The starting design was a 93-residue minibinder against acylphosphatase from Bacillota.

Target sequence: MRISCYAQASGRVQGVGFRYFVLREATQHGIGGWVRNCEDGSVQMLLQGEEEAVQLLLQRIREGTVWIQVENLTVQYPDNDTVPQEREFSIRY

Starting binder: MSLEKFLELLEQHKREHGTDEVNLDDDMVISVIPKDGGALIKVKQNVGGEKEVQELYLSPEKLKEVLENVDESIESPAHLVFELANYAFKAAQ

Modelled complex:
Amino acid sequence: MRISCYAQASGRVQGVGFRYFVLREATQHGIGGWVRNCEDGSVQMLLQGEEEAVQLLLQRIREGTVWIQVENLTVQYPDNDTVPQEREFSIRY
Amino acid sequence: MSLEKFLELLEQHKREHGTDEVNLDDDMVISVIPKDGGALIKVKQNVGGEKEVQELYLSPEKLKEVLENVDESIESPAHLVFELANYAFKAAQ
Repeated sequence: MRISCYAQASGRVQGVGFRYFVLREATQHGIGGWVRNCEDGSVQMLLQGEEEAVQLLLQRIREGTVWIQVENLTVQYPDNDTVPQEREFSIRY
Repeated sequence: MSLEKFLELLEQHKREHGTDEVNLDDDMVISVIPKDGGALIKVKQNVGGEKEVQELYLSPEKLKEVLENVDESIESPAHLVFELANYAFKAAQ
């Protein structure tokens, strides 16, 4: 089942390769959407794809890397029909 | 990942960009430099305006061990250096 997920990560998430990490993971698993840095130090993203793939990506985000340390991850699941579909995954500035 | 492919991807990047430095889209720079049969890893980050620099040398034996955790299907030098560095630094602490 294809879903849309809005997520926002806080913690040690800017300047540590997080947007690259999300871009890479999303692209490898056929997930569309975008990721961007927010002025408050958090990172926002839209993840669109098969539910299992999106959930796995969220889990990888929660795990982080030696540099990426997600302290809080909030998620929202709007009706996929109400969210513009992204053809690919991109970093927004 | 085989040592042969590892070296090939690093040479590919250096040939294409004229430097061993790999820039990620998050103000993070990783260099992986073959040295004495092993590899020197340098990571530069700018977190909240604070520059951070980390270095780690992998002996030939340690490089082989770390490469076992790097997916052979990786074709991107950026993906290679990000994954290699993450595993190497995680294993060190």

The binder's strands and third helix surrounded target Trp67 with Met28, Val43, Gln45, Phe82, Ala85 and Asn86. That helix also lay against a target helix bearing Tyr20, Phe21 and Arg24, while acidic binder residues paired with target Arg12 and Arg19. All structures and effects here were computed rather than measured, each effect reflecting how a structure prediction model rated the interface.

## Round 1: Met28Tyr, Val43Met

Together, these strand mutations were predicted to destabilize the complex severely. Both original residues had rested against target Trp67, and larger replacements may have crowded it. The model could not place the mutant reliably, so its contacts were unknown.

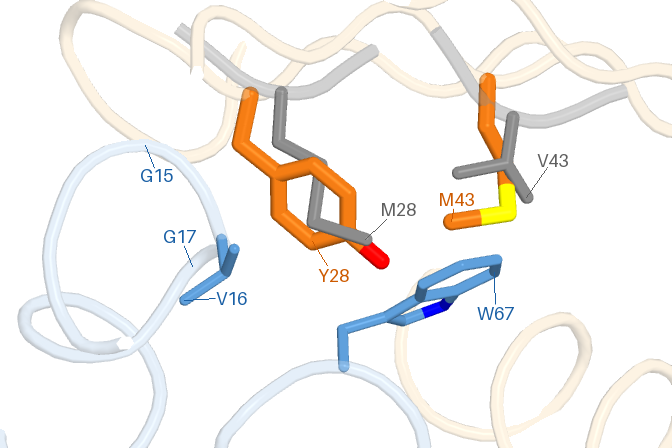
Met28Tyr and Val43Met near target Val16 and Trp67, with old side chains gray, new ones orange and target residues blue. Only one of the repeated predictions is pictured each time, with dashes for its possible hydrogen bonds; a bond that most other predictions lack is treated as absent in the text.

## Round 2: Gln45Phe, Phe82Arg

Predicted affinity fell sharply with this pair. Binder Phe45 still met target Trp67, but helix position 82, formerly nestled against target Tyr20, Phe21, Thr65 and Trp67, now only grazed the surface. A charged arginine probably suited this aromatic patch poorly, though it was not tested alone.

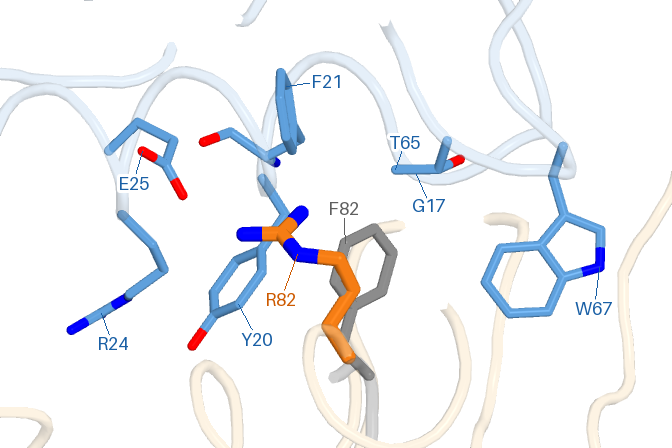
Phe82Arg with target Tyr20, Phe21, Arg24 and Trp67.

## Round 3: Val47Trp, Ala85Met

By the model, this double mutant was far less likely to bind. Binder Val47, on the third strand, had touched target Arg12, and binder Ala85 had touched target Trp67. Added bulk may have been the problem, but no dependable arrangement emerged to confirm it.

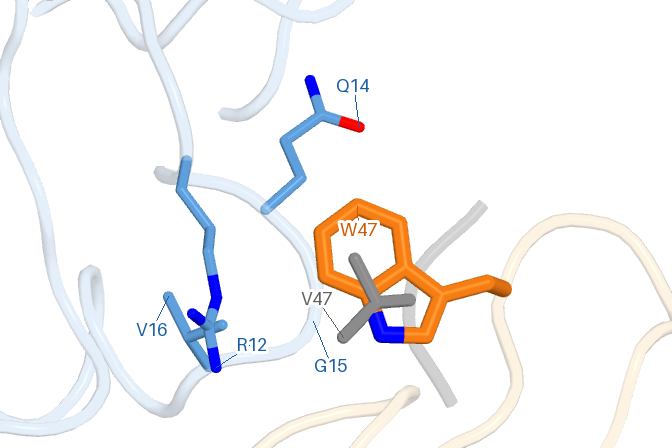
Val47Trp beside target Arg12, Gln14 and Val16.

## Round 4: Val70Ile, His79Asp

These mutations were predicted to boost binding, and both entered the running best. Loop position 70 made no lasting target contact before or after. In the helix, Asp79 gave up histidine's hydrogen bond to target Arg24 but stayed against it, and added one to target Tyr20. An acid plausibly suited this spot between a hydroxyl and a positive charge, although the two mutations were not separated.

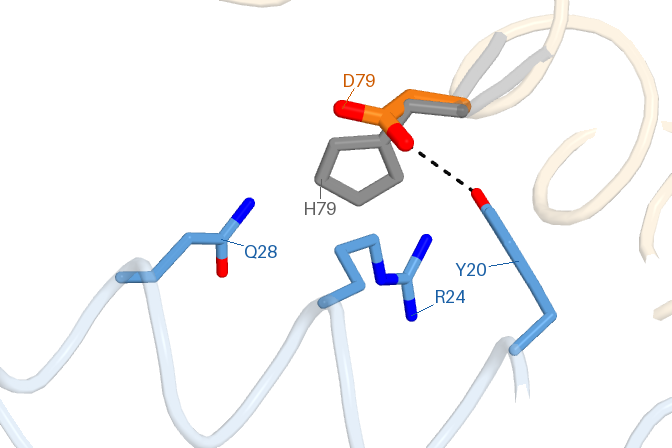
His79Asp with target Tyr20, Arg24 and Gln28.

## Round 5: Val43Lys

Val43Lys alone was predicted to diminish binding greatly. The strand valine had offered target Trp67 a nonpolar surface. Burying a charge there was probably costly, though the mutant's placement was too uncertain to show it.

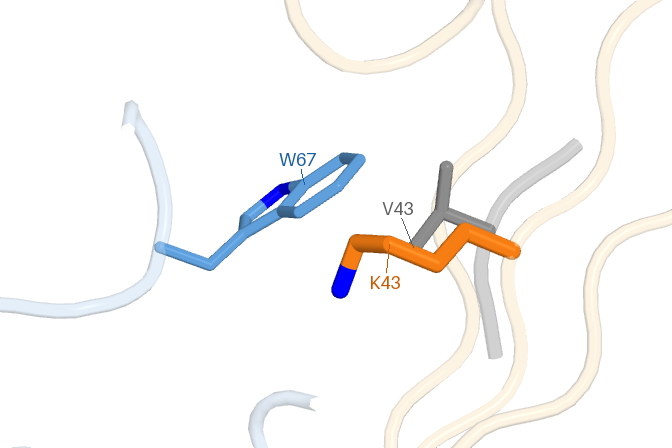
Val43Lys next to target Trp67.

## Round 6: Leu24Val, Ala85Ile

This pair brought a steep fall in predicted affinity. Binder Val24, on the first strand, kept leucine's contact with target Tyr20. Binder Ile85 still met target Trp67, but binder Gln54 lost its hydrogen bond to that residue, and binder Glu52 its salt bridge to target Arg12. The larger isoleucine may have shifted the fit.

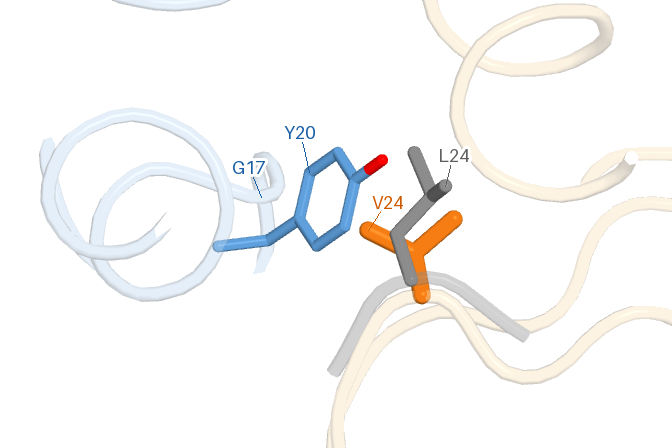
Leu24Val near target Gly17 and Tyr20.

## Round 7: Leu24Val, Ala78Val

Predicted affinity held about level with these mutations, and neither was kept. Both positions still touched target Tyr20, although helix position 78 lost a backbone hydrogen bond to it. Because Leu24Val was tolerated here, Ala85Ile became the likelier cause of the previous loss.

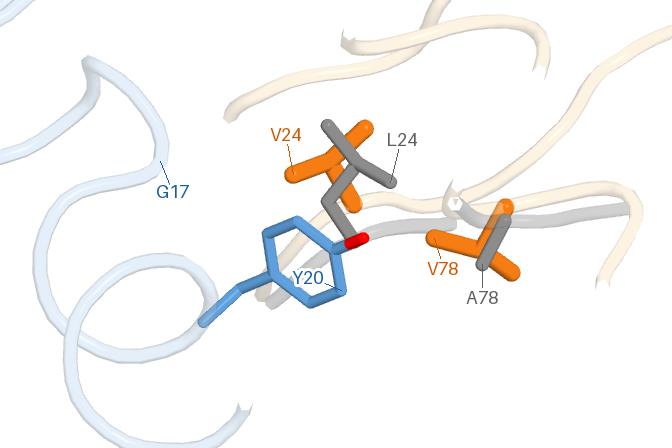
Leu24Val and Ala78Val with target Gly17 and Tyr20.

## Round 8: Gln45Trp, Asp79Met

The combination was predicted to destabilize the complex. Binder Trp45 reached beyond target Trp67 to Arg12 and Val16, but binder Glu52 lost its salt bridge, and binder Met79 lacked aspartate's hydrogen bonds to target Tyr20. Extra packing apparently did not repay the polar losses.

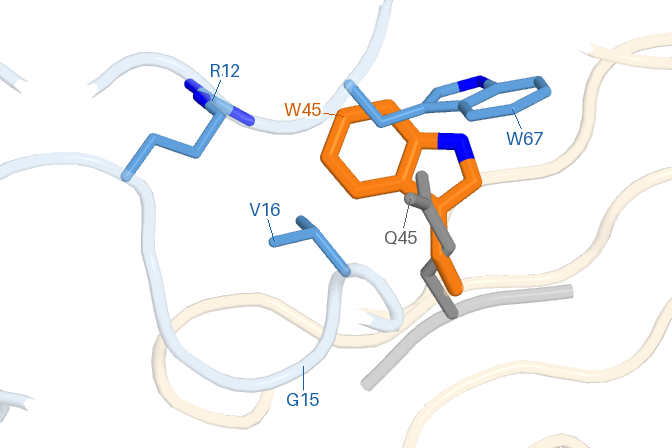
Gln45Trp among target Arg12, Val16 and Trp67.

## Round 9: Asp79Glu, Glu83Phe

These helix mutations left the design less likely to bind, by the model. The salt bridge to target Arg24 passed from binder position 83 to 79, while the new phenylalanine lay against target Phe21 and Arg24. A hydrogen bond to target Tyr20 disappeared, suggesting that aspartate's shorter reach fitted position 79 better.

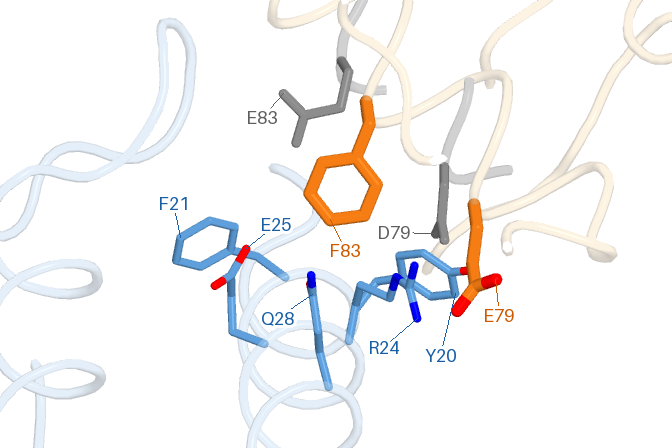
Asp79Glu and Glu83Phe with target Tyr20, Phe21 and Arg24.

## Round 10: Ala85Ser

Ala85Ser left predicted affinity essentially unchanged and was not carried forward. The serine stayed against target Trp67 and hydrogen-bonded to it, while binder Gln54 stopped doing so. One polar partner may simply have replaced another.

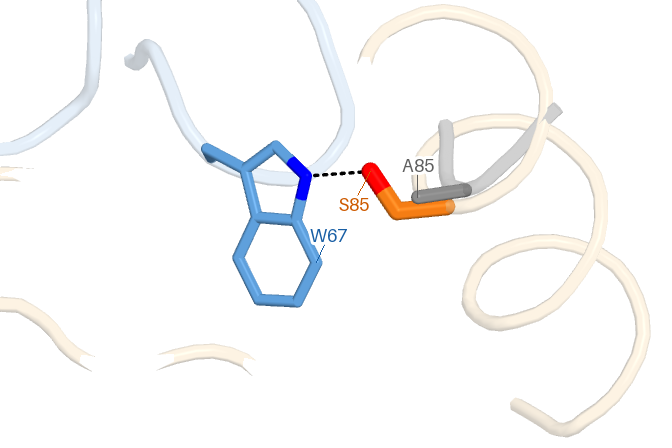
Ala85Ser beside target Trp67.

## Round 11: Asp27Ala, Val47Lys

Predicted affinity fell with these strand mutations. The alanine removed a salt bridge to target Arg19. The lysine replaced valine's packing with a positive charge near target Arg12, which lost its pairing with binder Glu52. Both changes plausibly worsened the charge match.

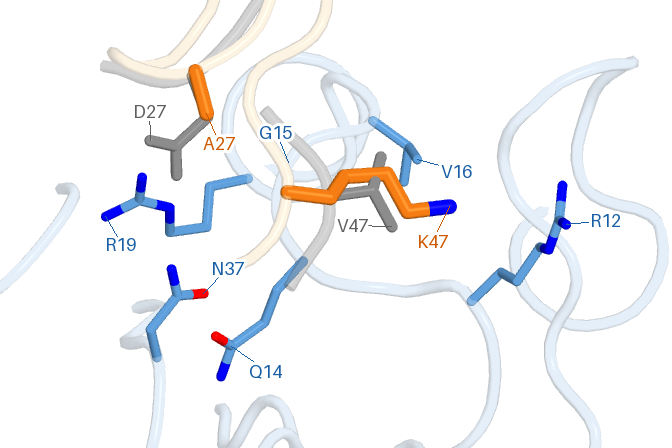
Val47Lys and Asp27Ala near target Arg12, Gly15 and Arg19.

## Round 12: Gln45Leu, Asn86Asp

This pair was predicted to stabilize the complex and joined the running best. Binder Leu45 kept its contact with target Trp67 and added target Val16, a nonpolar setting that probably favored leucine over glutamine. In the helix, Asp86 retained the hydrogen bond to the backbone of target Val66 but slipped off Trp67. Either mutation could have contributed.

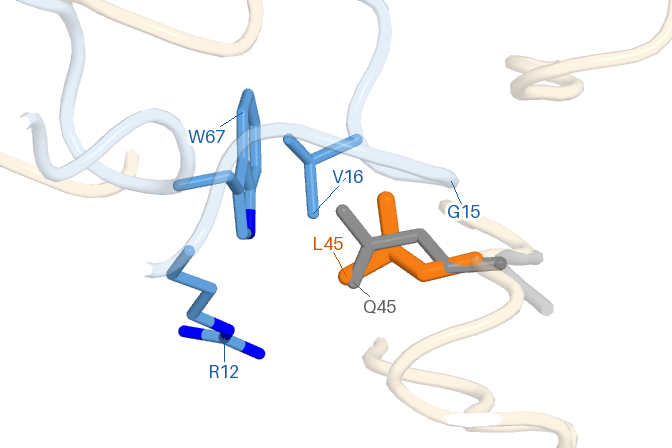
Gln45Leu with target Val16 and Trp67.

## Round 13: Leu45Glu

With Leu45Glu, predicted affinity dropped steeply. The glutamate formed a salt bridge to target Arg12 but abandoned target Val16 and Trp67, and binder Asp25 and Asp27 lost polar contacts. Nonpolar packing seemed worth more here than a new charge pair.

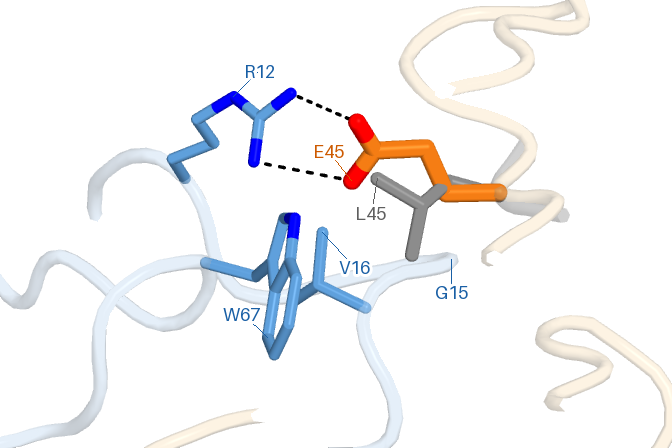
Leu45Glu among target Arg12, Val16 and Trp67.

## Round 14: Gln54Leu, Asp79Gly

The model rated this double mutant much less likely to bind. On the fourth strand, Leu54 traded a hydrogen bond to target Trp67 for packing. Binder Gly79 kept only its backbone hydrogen bond to target Tyr20 and no longer reached target Arg24. Losing either polar side chain could have mattered.

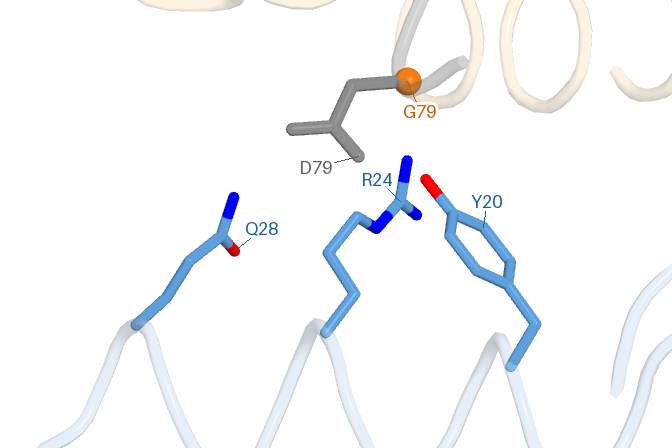
Asp79Gly near target Tyr20 and Arg24.

## Round 15: Val47Ile, Ala85Gly

Predicted affinity rose with these mutations, which passed into the running best. Binder Ile47 extended valine's contact with target Arg12 to Val16. Binder Gly85 only brushed target Trp67, while binder Ile30 and Phe82 gained contact with it. Removing a methyl group may have let the ring settle, though the isoleucine could also explain the gain.

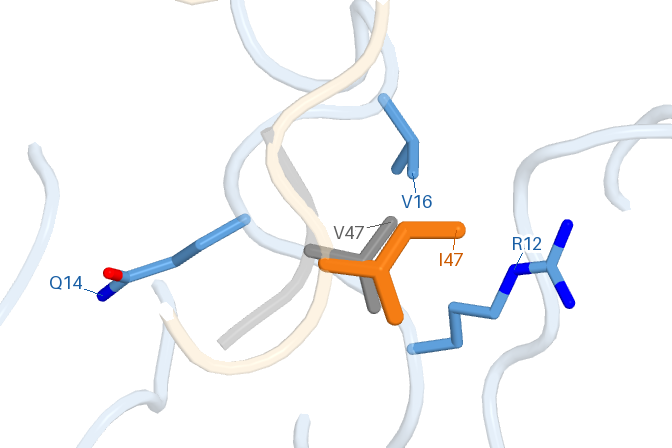
Val47Ile beside target Arg12, Gln14 and Val16.

## Round 16: Asp25Leu, Met28Trp

These mutations were predicted to diminish binding drastically. Binder loop position 25 moved from target Gly17 to Arg19, Tyr20 and Ile91. Binder Trp28 kept methionine's partners, but target Trp67 lost contact with binder Ile30, Phe82 and Asp86. The bulky new ring may have displaced it, and losing the acid may also have hurt.

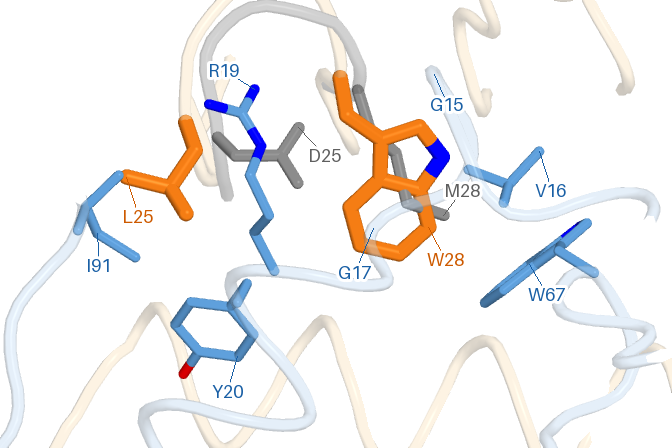
Asp25Leu and Met28Trp with target Arg19, Tyr20, Trp67 and Ile91.

## Round 17: Glu83Asp

Glu83Asp was predicted to boost binding and was kept in the running best. Both acids formed a salt bridge from the helix to target Arg24, so local contacts did not explain the gain. Farther away, binder Asp25 and Asp27 regained hydrogen bonds to target Tyr93 and Gly15, respectively, perhaps through a small shift in seating.

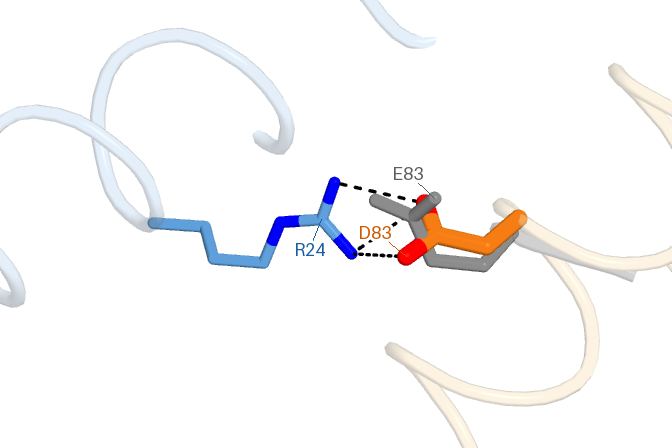
Glu83Asp beside target Arg24.

## The final design

The overall best carried Gln45Leu, Val47Ile, Val70Ile, His79Asp, Glu83Asp, Ala85Gly and Asn86Asp. Its interface was modelled with confidence, and its predicted affinity was far above that of the starting design.

Final binder: MSLEKFLELLEQHKREHGTDEVNLDDDMVISVIPKDGGALIKVKLNIGGEKEVQELYLSPEKLKEVLENIDESIESPADLVFDLGDYAFKAAQ

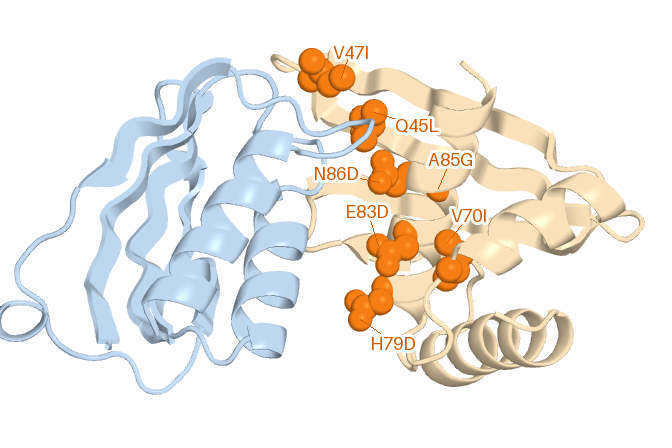
The final complex, with the target pale blue, the binder pale orange and side chains that differ from the start as orange spheres.

The predictions favor a close-fitting, nonpolar cradle for target Trp67 and Val16, built from binder Met28, Ile30, Val43, Leu45 and Ile47, with Gln54 supplying a hydrogen bond. On the binder's helix, they favor a small residue at 85 and an aromatic Phe82 spanning target Tyr20, Phe21 and Trp67.

Around this core they favor short acids: binder Asp25 and Asp27 facing target Arg19 and the neighboring loop backbone, and binder Asp79 and Asp83 facing target Arg24, with Asp79 also bonding to target Tyr20. They argue against lysine at binder position 43 and glutamate at 45. Less certainly, since the evidence came from paired mutations, they discourage large aromatics at 28, 45 and 47, bulk at 85, positive charge at 47 or 82, and removal of the acids facing the target's arginines.